Fitting a minibinder to a transposase surface

How can a small protein grip a surface where arginines and lysines lie among serines and oily side chains? Charged and polar groups need partners to replace the water they lose, while hydrocarbon needs a close fit. The target here is a transposase IS200-like domain-containing protein from Gammaproteobacteria. All structures and binding outcomes below come from computed models, not from measurements.

Target sequence: MGRSRYTITEPEKPHFLTCTVVEWLPLFTRPVLVDILFNAWRYQQAHQGLLLFGYVVLENHLHFVAQAPALDKCVSSFKSFTARQIIEALENANAESTLERLRFVKPMHKTDRVYQVWQEGSHAELVWNEAVMRQKLDYIHHNPVKRGYVDVGSTGDTPALAIMRGSAV

Starting binder, 80 residues: RELTAREKLAELERTMRSPKARRALRDLADYVDAEGERRGLAGRLGAKVQRFPASGDVNVAIYDRETREELDDFVVLDRD

This is the structural model for those sequences.
């Protein structure tokens, strides 16, 4: 059975979400790509009713706690939009070796029309009460900040390194 | 009517401007069918498409039509 992720079955409730870049590529060491994530969240807060309670962006994945009337659609469109924008930004930067790593497929042609940015699926955990919410936000806030990004949360002693964390974008 | 991934990708192919993008979608459809077979989900996978109007590029999200779980996402560029 290939099913290995939590499905968003109650899309109107808060969830703890994880999106991971294919091959664990450290895309988010590039500030322009982090800005793509923030712009997507800003758009969704303005137009899709997204409530973003907290986030952490690591070099190769991210976590966030969010709620929306149709959270499953918000997450799907977040992944879709950010993937397209990431490919465009990497093309504009002539990041050919990174694009090669994101290129999907054999037997696709070498001129490459198909890319993947996000690993299959999303890890979504229902946040069913205040205690779980606190637990997930504490987890997010204890990720240490790495390399020149602003830490607006608490500090912690964890092995994971964060590029950026916060509760507002 | 909720289409299979094969049906959805064939529908999308007819709307792409680039012959290379159309070929890529045919190859993607073959891949998705093979992936469905490998997972024991033959004929069960669907596709959701988002178009990016300025470029004509598309995102294709593959999902399990029964459980609604999203699997792989792909960016397909509509240019030669």
């Amino acid at each position: 059975m290939g099913r290995s992720r939590y499905t968003i079955t109650e899309p109107e409730k808060p969830h703890f979400l994880t999106c991971t870049v294919v091959e664990w590529l450290p895309l988010f060491t590039r500030p322009v790509l982090v800005d793509i994530l923030f712009n997507a969240w800003r758009y969704q807060q303005a137009h899709q009713g997204l409530l973003l309670f907290g986030y952490v962006v690591l070099e190769n994945h991210l976590h966030f706690v969010a709620q929306a009337p149709a959270l499953d659609k918000c997450v799907s469109s977040f992944k879709s939009f950010t993937a397209r924008q990431i490919i465009e930004a990497l093309e504009n930067a002539n990041a050919e070796s990174t694009l090669e790593r994101l290129r999907f497929v054999k037997p696709m042609h070498k001129t490459d029309r198909v890319y993947q940015v996000w690993q299959e699926g999303s890890h979504a955990e229902l946040v069913w009460n205040e205690a779980v919410m606190r637990q997930k936000l504490d987890y997010i806030h204890h990720n240490p900040v790495k390399r020149g990004y602003v830490d607006v949360g608490s500090t912690g002693d964890t092995p994971a390194l964060a590029i950026m964390r916060g509760s507002a974008v | 009517r909720e289409l299979t991934a094969r049906e959805k990708l064939a529908e999308l192919e007819r709307t792409m401007r680039s012959p290379k993008a159309r070929r890529a979608l045919r190859d993607l459809a073959d891949y998705v069918d093979a992936e469905g077979e490998r997972r024991g989900l033959a004929g069960r996978l669907g596709a959701k498409v988002q178009r990016f109007p300025a470029s004509g590029d598309v995102n294709v999200a593959i999902y399990d039509r029964e459980t609604r779980e999203e699997l792989d996402d792909f960016v397909v560029l509509d240019r030669d």

Each trial mutates the binder and is compared with the parent, the best design so far.

Problem 1. Binder Q50, on strand 1, hydrogen-bonds to target S80, and binder D73, on strand 3, forms a salt bridge with target K79. What is the expected affinity change with Q50T and D73N together?

Solution. An increase, and this variant becomes the parent. T50 only grazes target S80, while N73 gives up the salt bridge and hydrogen-bonds to that serine. The amide may be a better partner for it, but neither mutation is tested alone.

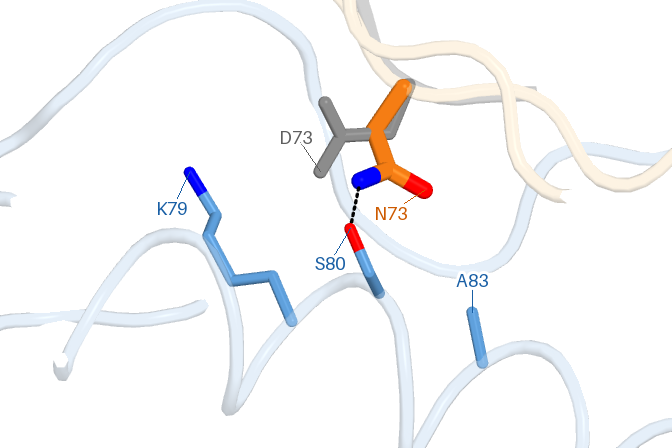
D73N beside target K79, S80 and A83, with the old side chain gray, the new one orange and target residues blue. Only one of the repeated predictions is pictured each time, with dashes for its possible hydrogen bonds; a bond that most other predictions lack is treated as absent in the text.

Problem 2. Binder K48, on strand 1, brushes target S76. Loop residue L77 rests on target Y115 and bonds backbone to backbone with target R113. Are K48E and L77M likely to hurt the interaction?

Solution. No, it probably stays about the same, so the parent stands. E48 finds no lasting partner. M77 keeps leucine's contacts and reaches target I87, which binder V75 leaves, so the packing may simply be redistributed.

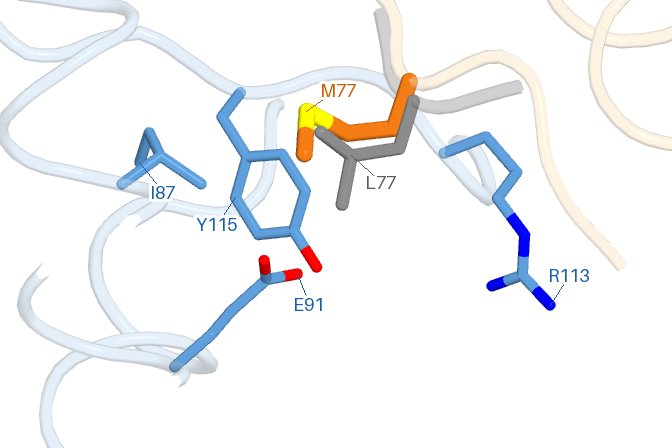
L77M with target I87, E91, R113 and Y115.

Problem 3. Binder E70, on strand 3, hydrogen-bonds to target S76, which K48 skims. What happens to binding with K48M and E70L?

Solution. It likely falls sharply, and the model cannot place the binder reliably. Leucine's side chain cannot make glutamate's hydrogen bond, a plausible cause, though K48M may contribute.

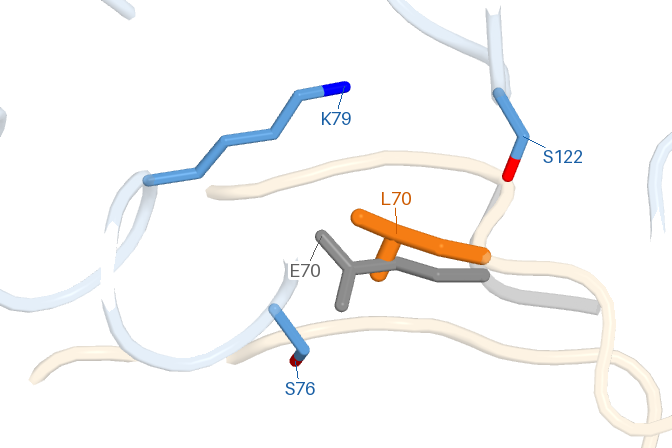
E70L with target S76, K79 and S122.

Problem 4. Binder M16 sits in a loop with no consistent target contact. What is the expected affinity change for M16Q?

Solution. An increase, and M16Q is carried forward. Glutamine makes no regular contact either, so the interface does not explain the gain.

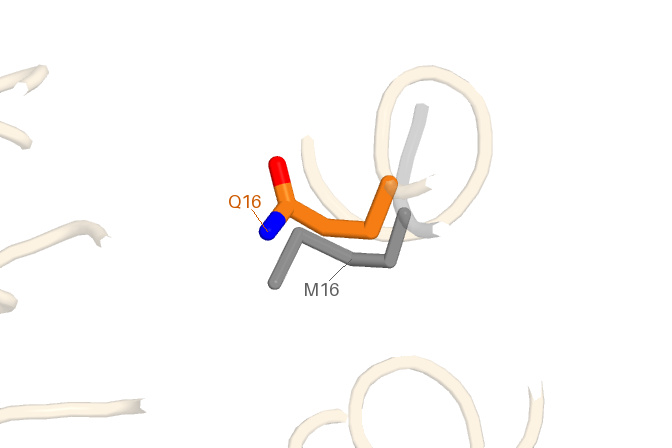
M16Q, with no target residue near enough to draw.

Problem 5. Binder F52, on strand 1, lies against target F81 and R84. Is F52V likely to weaken the interaction?

Solution. Yes, it likely weakens it greatly. Valine touches R84 but no longer F81. Binder S55 and D57 lose their hydrogen bond and salt bridge to target R84, and binder N59 switches to it from target S80. The ring may both cover F81 and position the arginine for its partners.

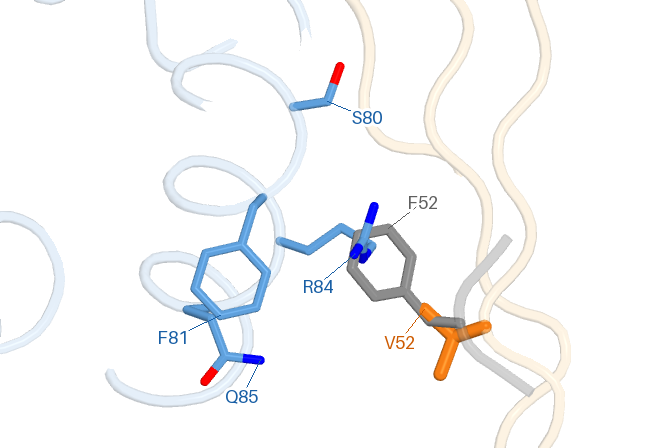
F52V with target S80, F81, R84 and Q85.

Problem 6. Binder D80, the last residue, makes a backbone hydrogen bond to target R113. What happens to binding with D80R?

Solution. It likely drops steeply. R80 holds no stable contact. Reversing the charge may push the binder's tail away from the positive R113.

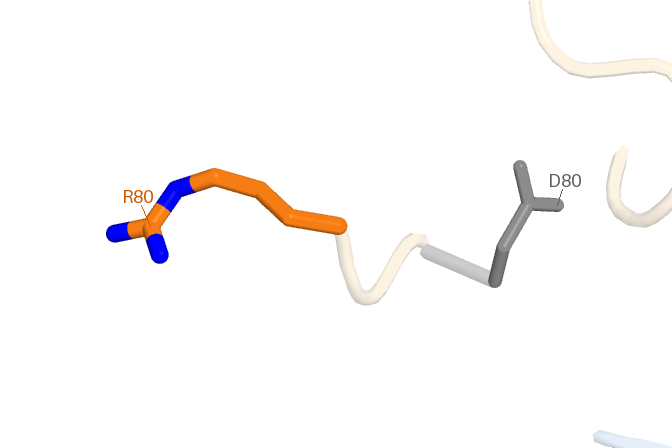
D80R, with the old binder overlaid on the new pose and no target residue near enough to draw.

Problem 7. Binder Y31, on helix 2, leans on target F104 and K106. How is affinity expected to change with Y31V?

Solution. A large decrease. Valine still touches both and adds target H109, so lost partners are not the explanation. A small branched side chain probably covers this patch less well than a broad ring, and it also suits a helix less.

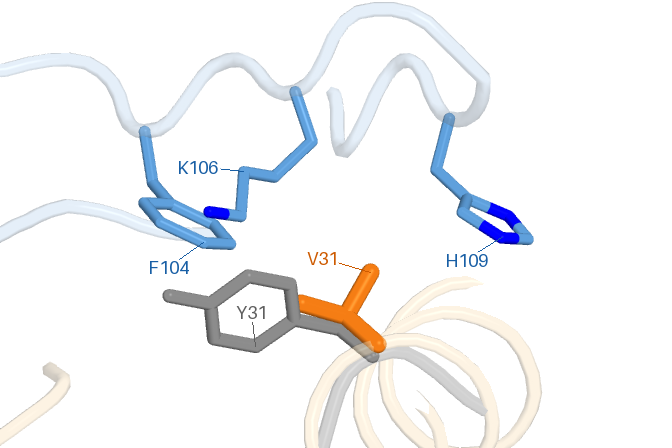
Y31V with target F104, K106 and H109.

Problem 8. Binder D27, also on helix 2, makes glancing contact with target T111. Is D27R likely to hurt the interaction?

Solution. No, it should help, and the variant is the new parent. R27 lies along target M108 and H109 and forms a salt bridge with target D112. Binder A24 now meets D112, Y31 moves from target K106 to P107, and binder K20 leaves the like-charged target R113. Arginine's reach and charge appear to suit this loop.

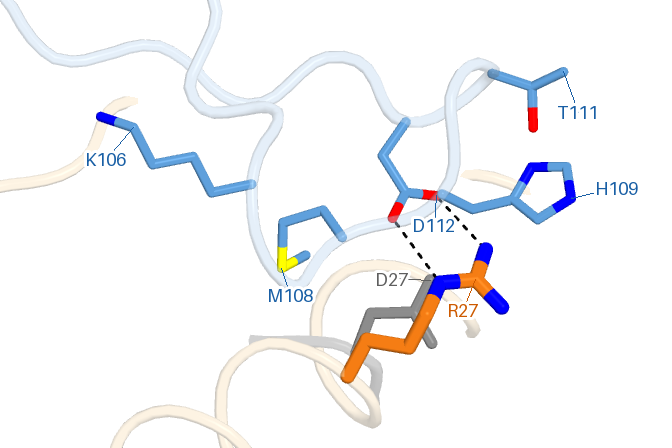
D27R with target K106, M108, H109, T111 and D112.

Problem 9. Binder K48 now hydrogen-bonds to target S76. N59, on strand 2, packs against target S80 and hydrogen-bonds to its side chain and backbone. E37 on helix 2 and E66 in a loop have no regular partners. What happens to binding with E37R, K48N, N59D and E66R?

Solution. It likely goes up, and all four pass into the parent. D59 keeps the packing and side-chain bond to S80, the other three make no lasting contact, and binder K20 gains target T111. An acid may suit position 59, near the target's basic residues, but the credit cannot be divided.

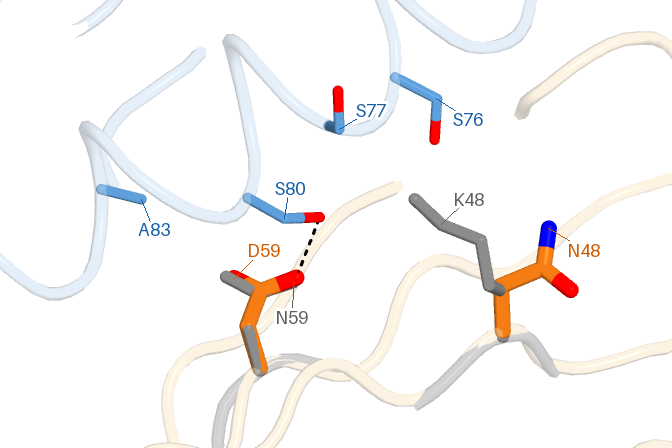
N59D and K48N with target S76, S77, S80 and A83.

Problem 10. Binder D64, on strand 2, has no persistent target contact. What affinity change is expected for D64L?

Solution. A large decrease. Leucine finds no partner either, yet binder K20 returns to target R113, while A24 and R27 lose target D112 and M108, respectively. The cause looks indirect: aspartate may support the binder's own shape or charge balance.

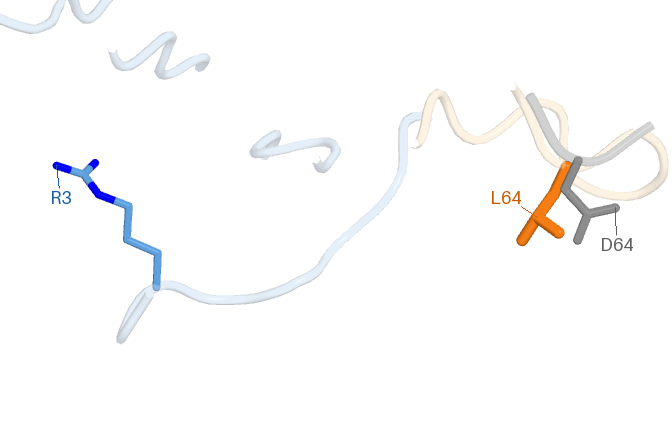
D64L with target R3.

Problem 11. Binder V75, on strand 3, nestles against target A83, R84 and I87 and pairs its backbone with target Y115. Is V75Y likely to harm the interaction?

Solution. Yes, it likely does. Tyrosine keeps the backbone bond, R84 and I87 but loses A83, and binder S55 and D57 each lose a contact with target R84. The ring is probably too bulky for this spot.

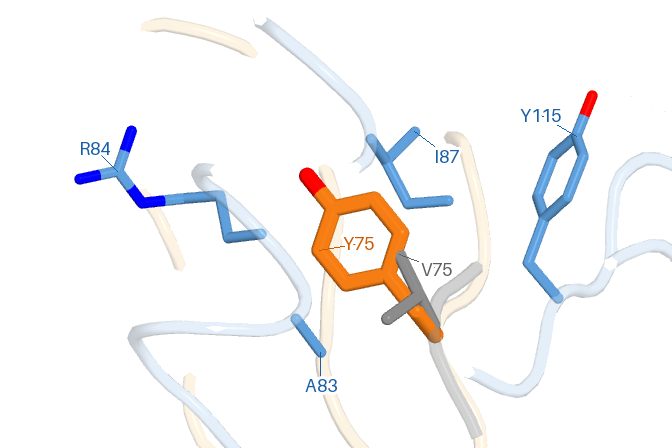
V75Y with target A83, R84, I87 and Y115.

Problem 12. Binder F52 still rests against target F81 and R84. What happens to binding with F52L?

Solution. It likely goes far down. Leucine touches target R84 and E88 but misses F81, and binder S55 and D57 again lose their bonds to R84. With valine faring similarly, hydrophobicity alone seems insufficient here.

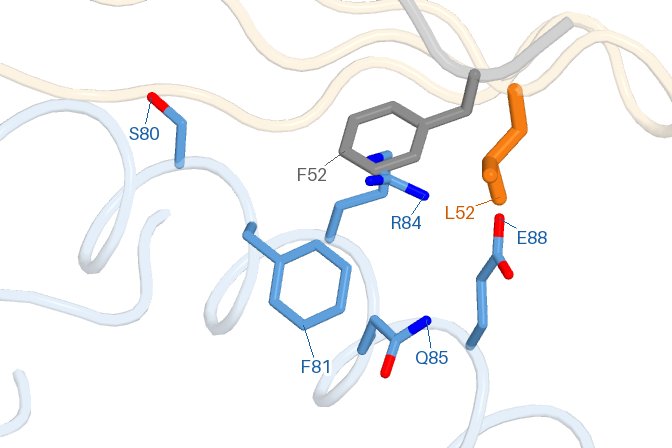
F52L with target S80, F81, R84, Q85 and E88.

Problem 13. Binder T67, in a loop, just reaches target R3. What is the expected affinity change for T67R?

Solution. A large decrease. R67 merely brushes target T7, and helix 2 contacts shift as they do with D64L. Repulsion from target R3 is possible, although the contacts do not establish it.

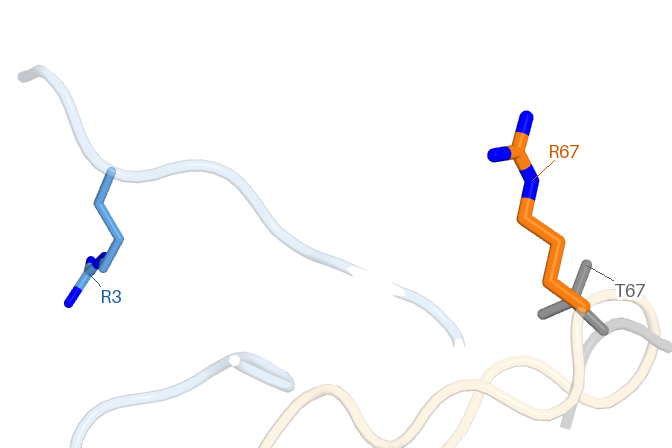
T67R with target R3.

Problem 14. Binder F74, on strand 3, sits against target F104, V114 and Q116, while D64 has no regular partner. Are D64Y and F74Y likely to hurt the interaction?

Solution. Yes, probably severely. Y74 keeps all three contacts, Y64 grazes target M1, and the same helix 2 shift appears. Losing D64 could be enough to explain this, so the added hydroxyl at 74 cannot be judged.

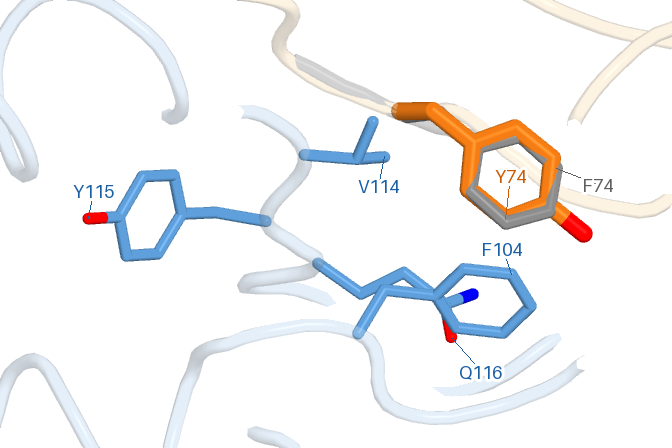
F74Y with target F104, V114, Y115 and Q116.

Problem 15. Binder E70 packs against and hydrogen-bonds to target S76, with a backbone bond to target S122. Binder V76, on strand 3, touches target V114. Binder loop residue R79 forms a salt bridge with target E91 and lies near target R113, and D64 remains unpartnered. What happens to binding with D64K, E70L, V76Y and R79H?

Solution. It likely falls a long way. L70 touches target S76 and K79 without hydrogen bonds, Y76 stays on V114, H79 trades the salt bridge for a hydrogen bond to R113, and K64 has no partner. Target R84 also loses its bonds to binder S55 and D57. Earlier trials cast suspicion on positions 64 and 70, but no single cause is isolated.

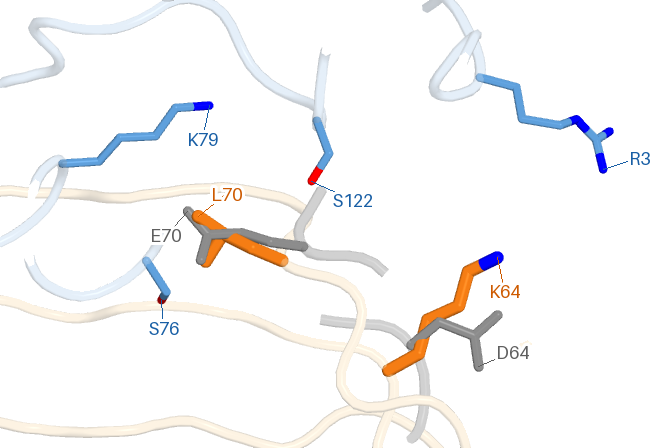
E70L and D64K with target R3, S76, K79 and S122.

Problem 16. Binder L77 now packs against target I87, R113 and Y115, retaining its backbone bond to R113. What affinity change is expected for L77Y?

Solution. A decrease. Tyrosine keeps those contacts and hydrogen-bonds to target E91, but binder V75 loses target I87, E70 loses its bond to target S122, and binder R79 nears the like-charged target R84. A rigid ring may disturb its neighbors more than flexible methionine does.

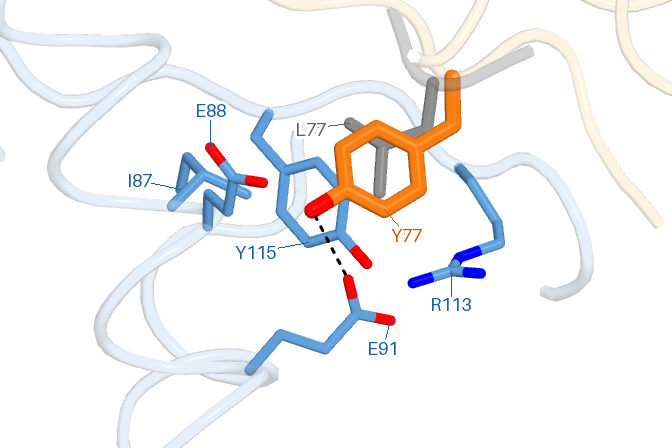
L77Y with target I87, E88, E91, R113 and Y115.

The best design comes from trial 9 and carries M16Q, D27R, E37R, K48N, Q50T, N59D, E66R and D73N. It is predicted to bind far better than the start, with a confidently modelled interface.

Final binder: RELTAREKLAELERTQRSPKARRALRRLADYVDAEGRRRGLAGRLGANVTRFPASGDVDVAIYDRRTREELDNFVVLDRD

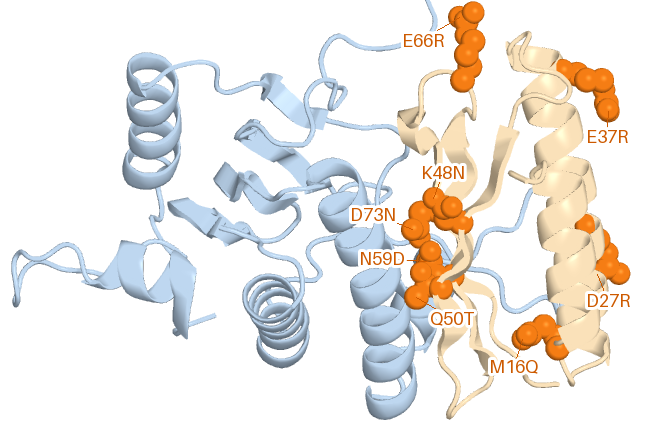
The final complex, with the target pale blue, the binder pale orange and side chains that differ from the start as orange spheres.

What does this target want? The predictions favor a binder whose strand 3 and following loop make backbone bonds to target G121, Y115 and R113, with compact V75 and aliphatic L77 against the patch around target I87. They favor aromatic rings at binder 52, against target F81 and R84, and at 31, against target F104, where binder F74 also sits. A long positive side chain at 27 suits target D112. The best model also has polar partners for target R84 (binder S55 and D57), S80 (D59 and N73) and S76 (E70), though their separate contributions are untested.

The predictions argue against smaller aliphatic residues at binder 31 or 52, tyrosine at 75 or 77, arginine at 67 or 80 and, less certainly, leucine at 70. They also favor keeping binder D64, even though it has no regular contact with the target.